A tyrosine sits on a helix of the LPS-assembly lipoprotein from Rhodobacterales, between an acidic loop and a second helix bearing arginines. This surface was the site for a 65-residue minibinder. All the structures and binding outcomes here came from computation, and none was measured.

Target: MSSYSRRSLLLLPLALGACGFAPVYGTGSTGSALQNAVEVSDPDDVDGYLVVRRLEERLGRAAQPTYKLTLAVDSKREALAVNRDSNINRYNIVGTADYVLVEQATGRVVTSGSVDNFTGSSATGTTVATLAAERDARERLMSLLADQIVVRLLSTDLT

Starting binder: EPSSKRKIFAALLILERIEEILAGMLEALEEEQRHHHHHNEEIEEAMRAVREMLRQVEDLKKYLQ

The predicted pose of the binder on its target:
């Protein structure tokens, strides 16, 4: 048994893998079960579309989905109350996304919740710079909301 | 294949990008006119064309919504 220590070393990673990979790689991993298995609801506006697009980037698209993810996305501009002696020149874009994950075959609600976040935008400078800043802030916000939803889904016991 | 709603909102994002480009063209033309101190008819005609394109983009955005 000349390779006993090598076989023992190979078994050691497997033991660590079982403990360290359970959230991601182990049998029954939520990441594996959700990959290409979720149908995301159609959006109702541009904000919803941005969230859906990011979710599908993260989760893949499903030809025969096991789950349906339904969303309600909303956002608004909030002027920062800093230095009211001049024109308001900074905004937050604040967003929320409600979600429900349903198992298609049973109609069981697997998990549901709400996420919120915000991103900053500037209204200073040229018109082009202002429009670009607002577009960038909105897209970043919707990606943050989608990523938060993914984290929530990955933390769920699907069984 | 994307649903009709997804296609519409993807189109609205593209139109928003076009709107940014047109706004930038208008700003550049306005700056050029300010720096000459005298009215340039070619610059003013270009500005009119860009403003009309912006109007058409806004109308299309409304139609898609």
């Amino acid at each position: 048994m000349s390779s006993y220590s090598r076989r023992s070393l190979l078994l050691l990673p497997l033991a660590l893998g079982a403990c360290g990979f359970a959230p991601v790689y182990g049998t029954g991993s939520t990441g594996s079960a959700l990959q290409n298995a979720v149908e995301v609801s159609d959006p109702d506006d541009v904000d919803g579309y941005l969230v859906v697009r990011r979710l599908e980037e993260r989760l893949g698209r499903a030809a025969q989905p096991t789950y349906k993810l339904t969303l309600a996305v909303d956002s608004k501009r909030e002027a920062l109350a800093v230095n009211r002696d001049s024109n308001i020149n900074r905004y937050n874009i604040v967003g929320t996304a409600d979600y429900v994950l349903v198992e298609q075959a049973t109609g069981r609600v697997v998990t549901s919740g709400s996420v919120d976040n915000f991103t900053g935008s500037s209204a200073t400078g040229t018109t082009v710079a202002t429009l670009a800043a607002e577009r960038d802030a909105r897209e970043r916000l919707m990606s943050l909301l989608a990523d938060q939803i993914v984290v929530r889904l990955l933390s769920t016991d699907l069984t | 294949e994307p649903s009709s709603k997804r296609k519409i909102f993807a189109a609205l994002l593209i139109l928003e990008r076009i709107e940014e480009i047109l706004a930038g063209m208008l700003e550049a033309l306005e700056e050029e006119q300010r720096h000459h101190h005298h009215h340039n008819e070619e610059i003013e005609e270009a500005m009119r064309a860009v403003r009309e394109m912006l109007r058409q983009v806004e109308d299309l955005k409304k139609y898609l919504q």

The binder's first helix lay across that tyrosine, Tyr49. Each variant was made from the best design so far, the baseline, and compared with it. Replacements always refer to the binder.

## Variant 1: E20K

The E20K mutant was predicted to bind less avidly than the baseline. The binder's Glu20 had rested against the target's Leu131 and formed a salt bridge with Arg135. Lysine yielded no reliable pose, plausibly because it put a positive charge beside that arginine.

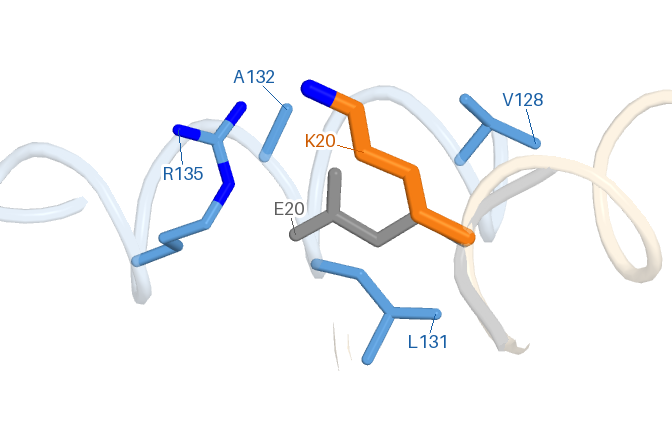
E20K overlaid on the earlier pose near Leu131 and Arg135, with the old side chain gray, the new one orange and target residues blue. The close-ups each come from a single predicted structure, whose polar contacts are dashed; the text counts only contacts that most of the models share.

## Variant 2: R6M

With R6M, predicted affinity went down. The binder's Arg6 had paired with the target's Asp42 and Glu56, hydrogen-bonded to the Val40 backbone and leaned on Pro43 and Tyr49. The mutant could not be placed confidently. Methionine cannot form those salt bridges and apparently offered too little in exchange.

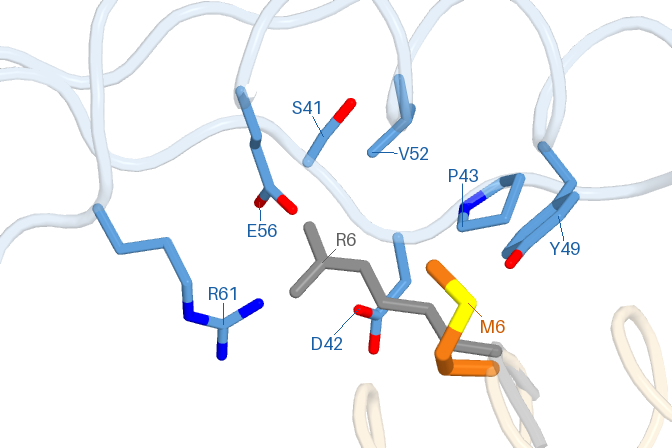
R6M on the earlier pose, near the target's Asp42, Tyr49 and Glu56.

## Variant 3: F9Y/I14T

For F9Y/I14T, the modelled association was on par with the baseline. Like phenylalanine, Tyr9 covered the target's Pro43 through Val46 and Tyr49, and it added a hydrogen bond to the Asp44 backbone. Position 14 made no lasting contact before or after. The pair was not kept.

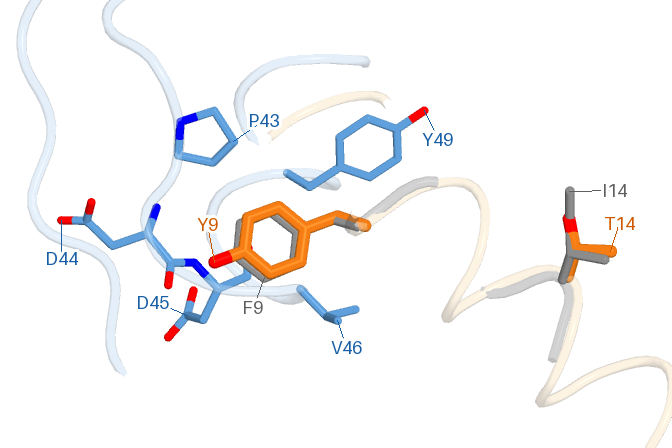
F9Y/I14T with the target's Pro43, Asp44, Val46 and Tyr49.

## Variant 4: R6Y/L13W

The R6Y/L13W mutant was expected to bind far more avidly, and it became the baseline. Tyr6 gave up arginine's polar bonds but lay against the target's Pro43, Tyr49 and Val52. Trp13 kept leucine's contacts with Val46, Tyr49 and Leu50 and reached across to Arg135 and Glu139.

The binder's Glu16 also met Arg135, while its Arg17 no longer crowded that like charge. The larger rings probably buried more surface, though neither replacement can take the credit alone.

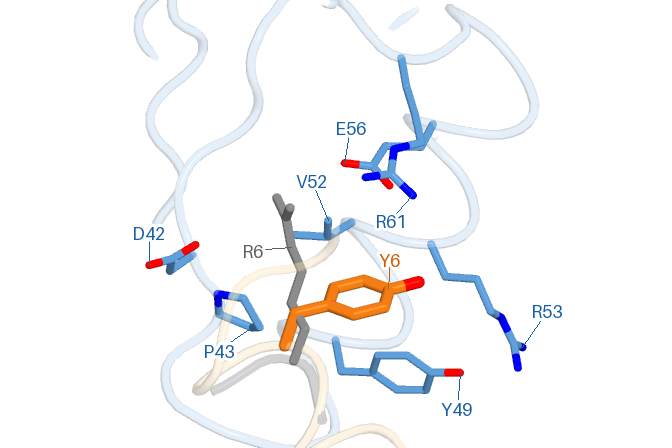
R6Y from the R6Y/L13W variant, beside the target's Pro43, Tyr49 and Val52.

## Variant 5: A10V

Predicted affinity fell sharply with A10V. The binder's Ala10 had sat directly against the target's Tyr49, and valine left no dependable pose. There was probably too little room for a branched side chain.

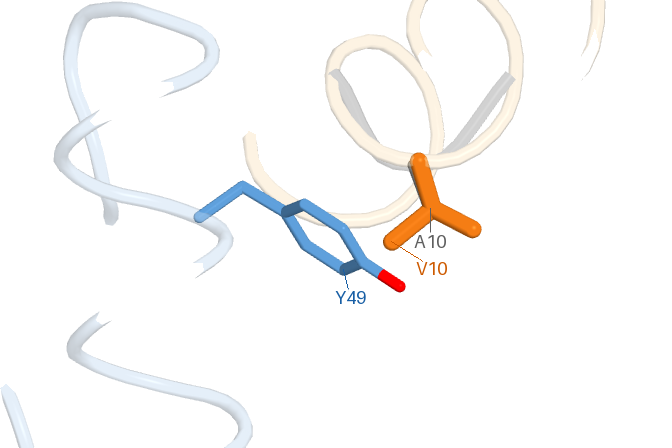
A10V on the earlier pose, next to the target's Tyr49.

## Variant 6: E1Q

With E1Q, the computed association was about as favorable as before. Glu1 had only grazed the target's Arg61. Glutamine made a backbone hydrogen bond there, but the binder's Glu16 lost its salt bridge to Arg135. The baseline stayed.

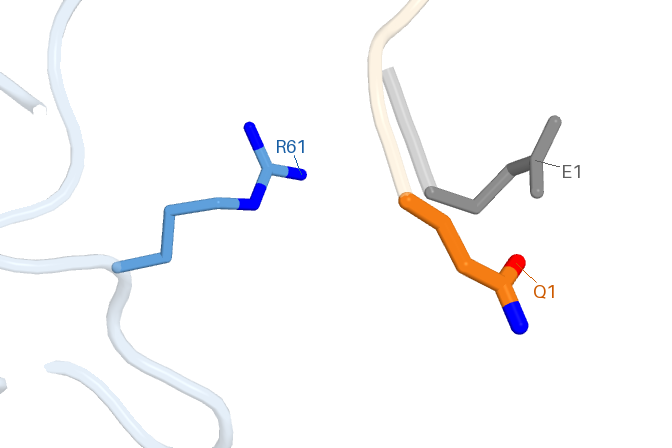
E1Q beside the target's Arg61.

## Variant 7: P2A/E19R

The P2A/E19R mutant was predicted to bind far less avidly and had no trustworthy pose. Pro2 had merely brushed the target's Arg61, whereas Glu19 had formed a salt bridge with Arg135. Charge reversal is the natural suspect, but the replacements were not tested separately.

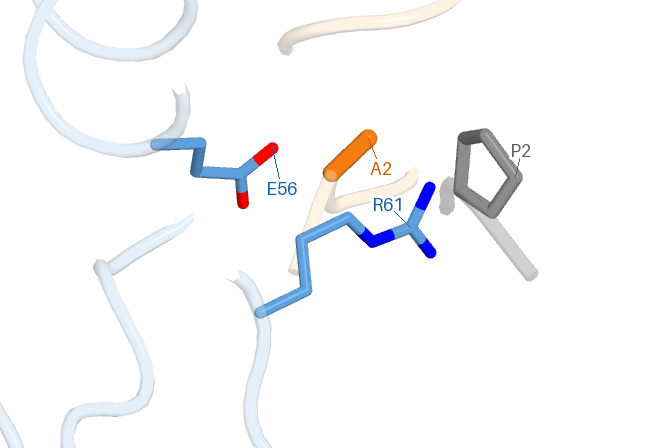
P2A from P2A/E19R on the earlier pose, near the target's Glu56 and Arg61.

## Variant 8: K5R/Y6F

K5R/Y6F brought a steep drop in predicted affinity. Lys5 had touched the target's Asp42 and paired with Asp44, while Tyr6 had covered Pro43, Tyr49 and Val52. Both replacements were chemically conservative, yet no convincing pose emerged, and this variant alone could not divide the blame.

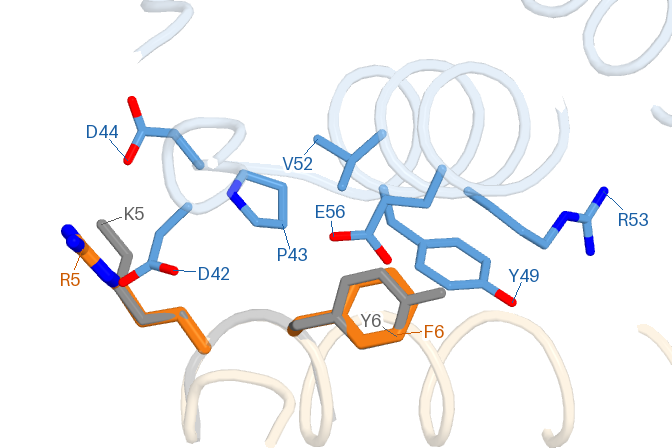
K5R/Y6F on the earlier pose, with the target's Asp42, Asp44, Tyr49 and Val52.

## Variant 9: F9L

For F9L, the modelled association was disfavored relative to the baseline. Leucine still reached the target's Pro43, Asp45 and Tyr49 but lost Asp44 and Val46. The binder's Arg17 also moved close to Arg135 again. A broad ring, whether phenylalanine or tyrosine, seemed to cover this patch better.

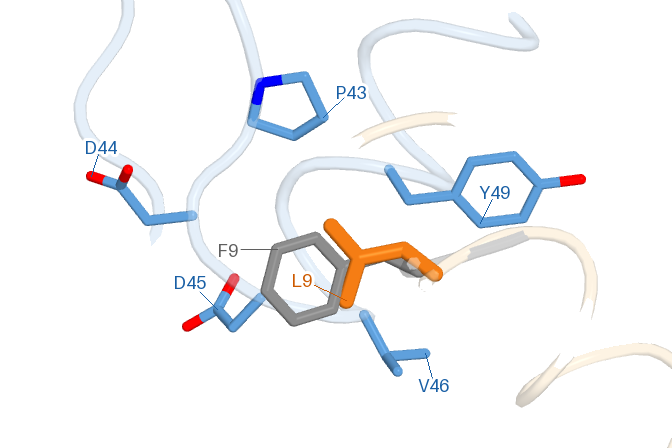
F9L against the target's Pro43 through Val46 and Tyr49.

## Variant 10: S3A

The S3A mutant was expected to bind less avidly. Ser3 had hydrogen-bonded to the target's Asp42, whereas alanine, lacking the hydroxyl, made no steady contact. The binder's Lys5 slipped off Asp42 too, suggesting that the serine helped seat this end of the helix.

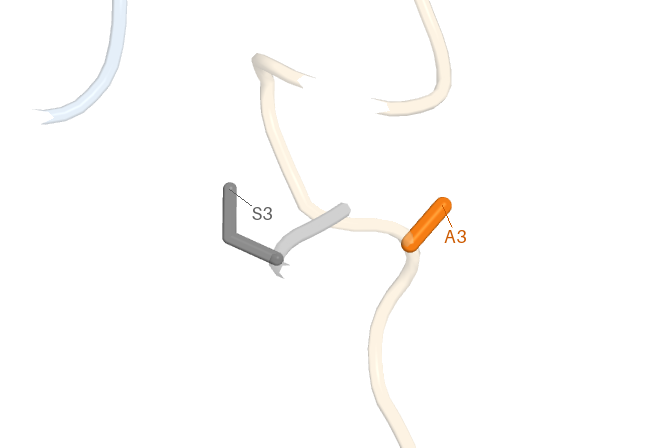
S3A with the old binder laid onto the new pose and no target residue close enough to draw.

## Variant 11: K5R

On its own, K5R lowered predicted affinity. Arginine preserved lysine's contacts with the target's Asp42 and Asp44 and added a hydrogen bond to the Pro43 backbone, so the contacts did not explain the loss. The decline was milder than with K5R/Y6F, implying that Y6F had added a cost there.

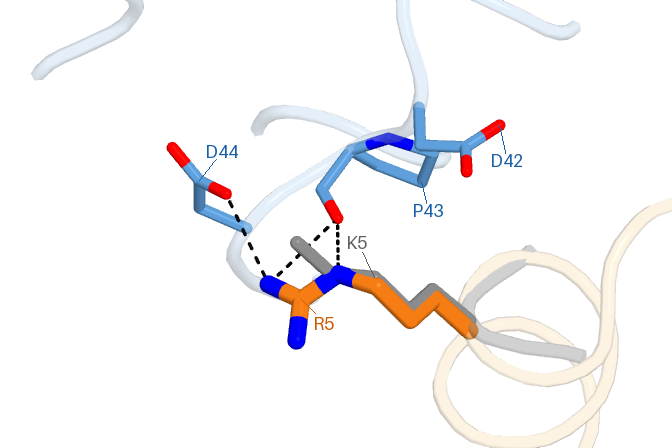
K5R beside the target's Asp42, Pro43 and Asp44.

## Variant 12: A23V

For A23V, the computed association was strongly disfavored. The binder's Ala23 had only skimmed the target's Val128, yet valine produced no reliable pose. The gap may have been too narrow, or valine's weaker preference for helices may have mattered.

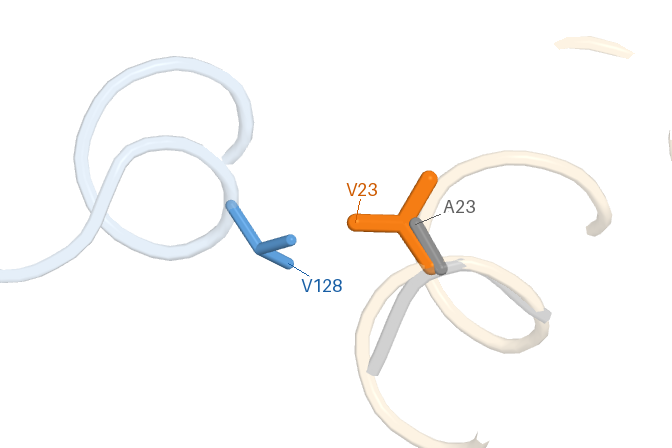
A23V on the earlier pose, facing the target's Val128.

## Variant 13: E1Q/Y6H

The E1Q/Y6H mutant was predicted to bind far less avidly and could not be positioned with confidence. Since E1Q alone had been neutral, Y6H was the likely cause. Histidine's smaller, more polar ring presumably could not match tyrosine against the target's Pro43, Tyr49 and Val52.

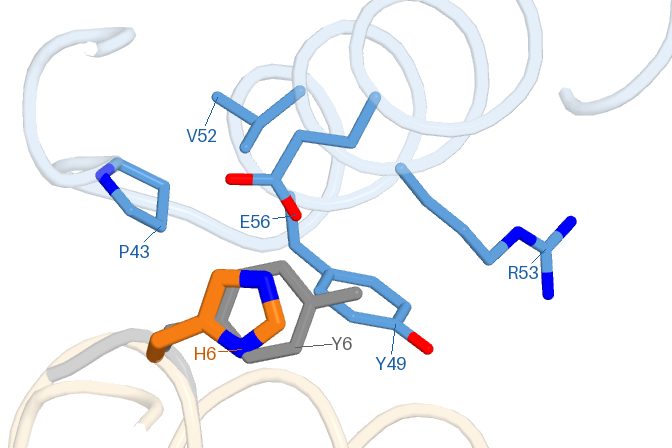
Y6H from E1Q/Y6H, near the target's Pro43, Tyr49 and Val52.

## Variant 14: E1R

Predicted affinity stayed flat with E1R. Where glutamate had hardly met the target, arginine formed salt bridges with Asp42 and Glu56, hydrogen-bonded to the Val40 and Ser41 backbone and touched Arg61. Pinning down a flexible terminus may have cost as much as those bonds returned. It was not kept.

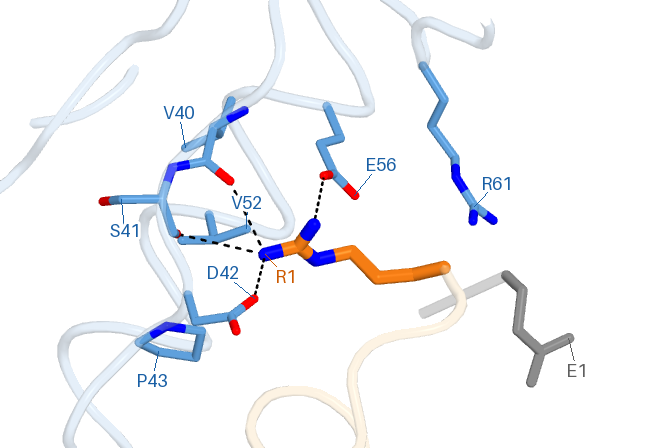
E1R among the target's Val40, Ser41, Asp42, Glu56 and Arg61.

## Variant 15: L12A/E20D

With L12A/E20D, the modelled association was much less favorable, and the pose became uncertain. Leu12 had lightly touched the target's Val46, while Glu20 had lain against Ala132 and paired with Arg135. Both side chains became shorter and both replacements came together, so lost reach at either could have been responsible.

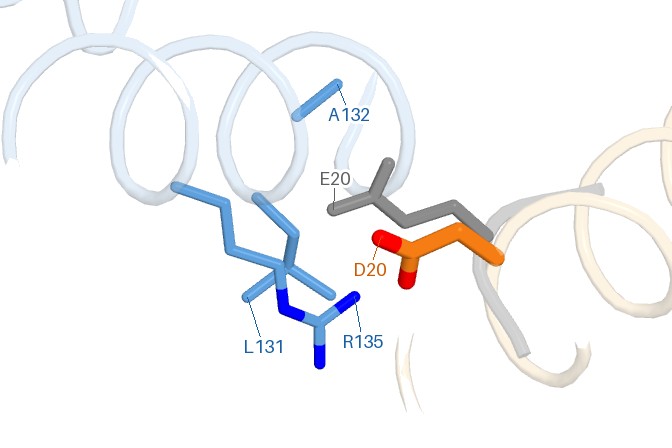
E20D from L12A/E20D on the earlier pose, near the target's Leu131, Ala132 and Arg135.

## Variant 16: W13S

The W13S mutant was expected to bind far less avidly. Trp13 had spanned both target helices, from Val46, Tyr49 and Leu50 to Arg135 and Glu139. Serine gave no dependable pose, probably because a small polar group left that space unfilled.

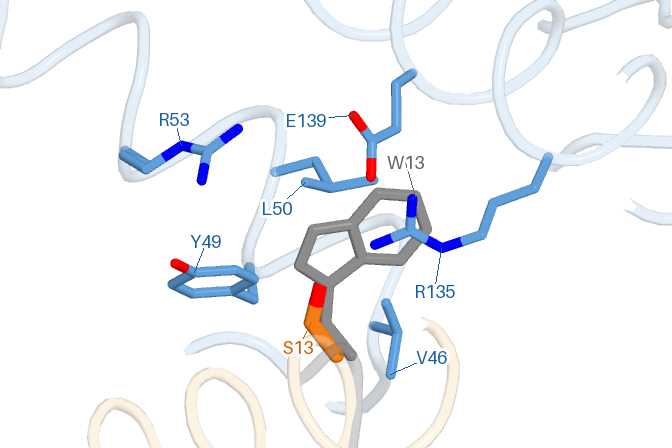
W13S amid the target's Val46, Tyr49, Leu50, Arg135 and Glu139.

## Variant 17: Y6A

Y6A sent predicted affinity far down, with no credible pose. Alanine removed the ring that had covered the target's Pro43, Tyr49 and Val52. Together with the phenylalanine and histidine variants, this suggested a specific preference for tyrosine, although the contacts showed no role for its hydroxyl.

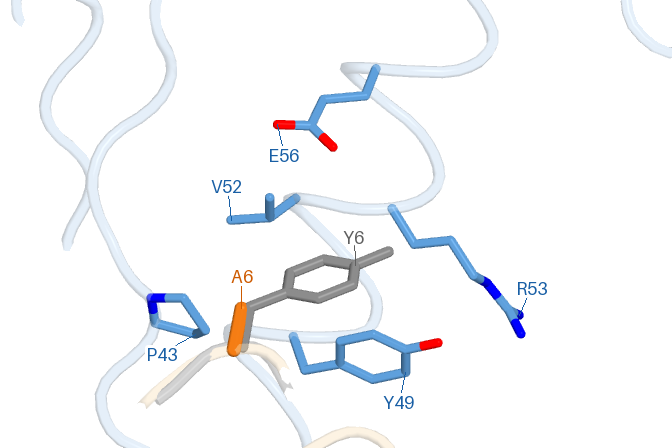
Y6A near the target's Pro43, Tyr49 and Val52.

## Variant 18: R17G

For R17G, the computed association was favored over the baseline, and the replacement was carried forward. Arg17 had held no steady contact, and glycine only grazed the target's Arg135. That arginine gained a backbone hydrogen bond with the binder's Trp13 while losing bonds to Glu16 and contact with Glu20. Removing a bulky positive neighbor may have let it settle more comfortably.

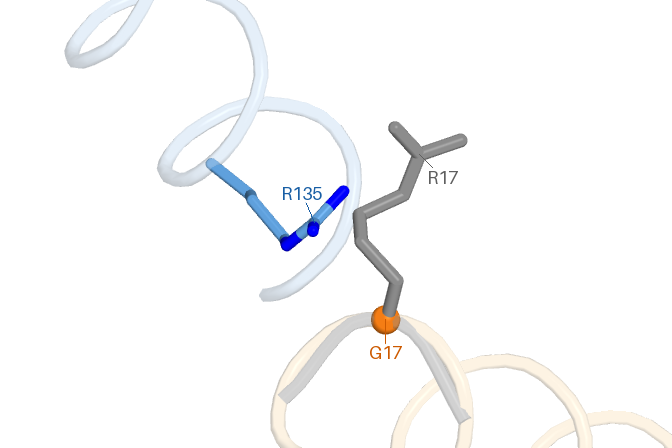
R17G beside the target's Arg135.

## Variant 19: E20I

The E20I mutant was predicted to bind more avidly and was kept. By this point, Glu20 touched only the target's Ala132. Isoleucine nestled against Leu131, Ala132 and Arg135, and the binder's Glu16 regained its salt bridge to Arg135. A nonpolar side chain apparently suited this patch, with Glu16 supplying the countercharge.

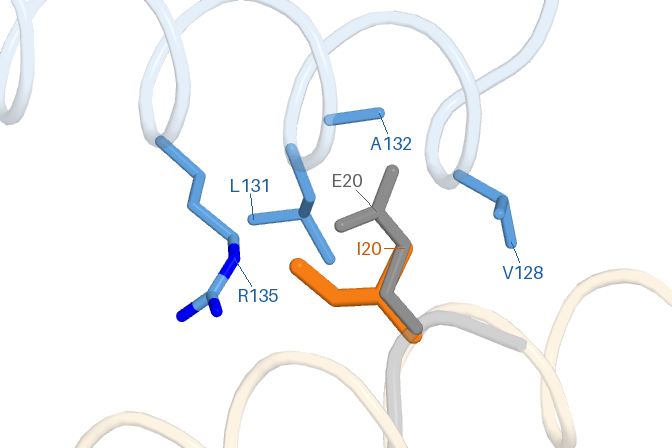
E20I with the target's Leu131, Ala132 and Arg135.

## What this target wants

The best design carried R6Y/L13W/R17G/E20I. It had a confidently modelled interface and was predicted to bind far better than the start.

Final binder: EPSSKYKIFAALWILEGIEIILAGMLEALEEEQRHHHHHNEEIEEAMRAVREMLRQVEDLKKYLQ

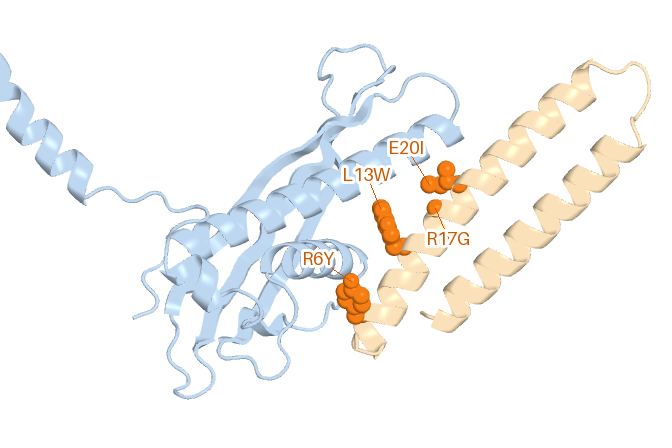
The final complex, with the target pale blue, the binder pale orange and side chains that differ from the start as orange spheres.

The predictions favored an aromatic core around the target's Tyr49: tyrosine at binder position 6, phenylalanine or tyrosine at 9, and tryptophan at 13 reaching between the helices. Alanine was preferred to valine at 10 and 23, where the binder passed close to Tyr49 and Val128.

At the acidic loop, they favored Ser3 bonding to the target's Asp42 and Lys5 pairing with Asp44. Extra polar bonds from position 1 brought no predicted gain.

Around the target's Arg135, they favored glycine at binder position 17 and isoleucine at 20. In the final model, Glu16 paired with Arg135 and Arg138, and Glu27 met Thr126 and Val128 farther along. The changes to avoid, by these predictions, were shrinking the aromatic core, crowding the close-set alanines and bringing positive charge toward Arg135.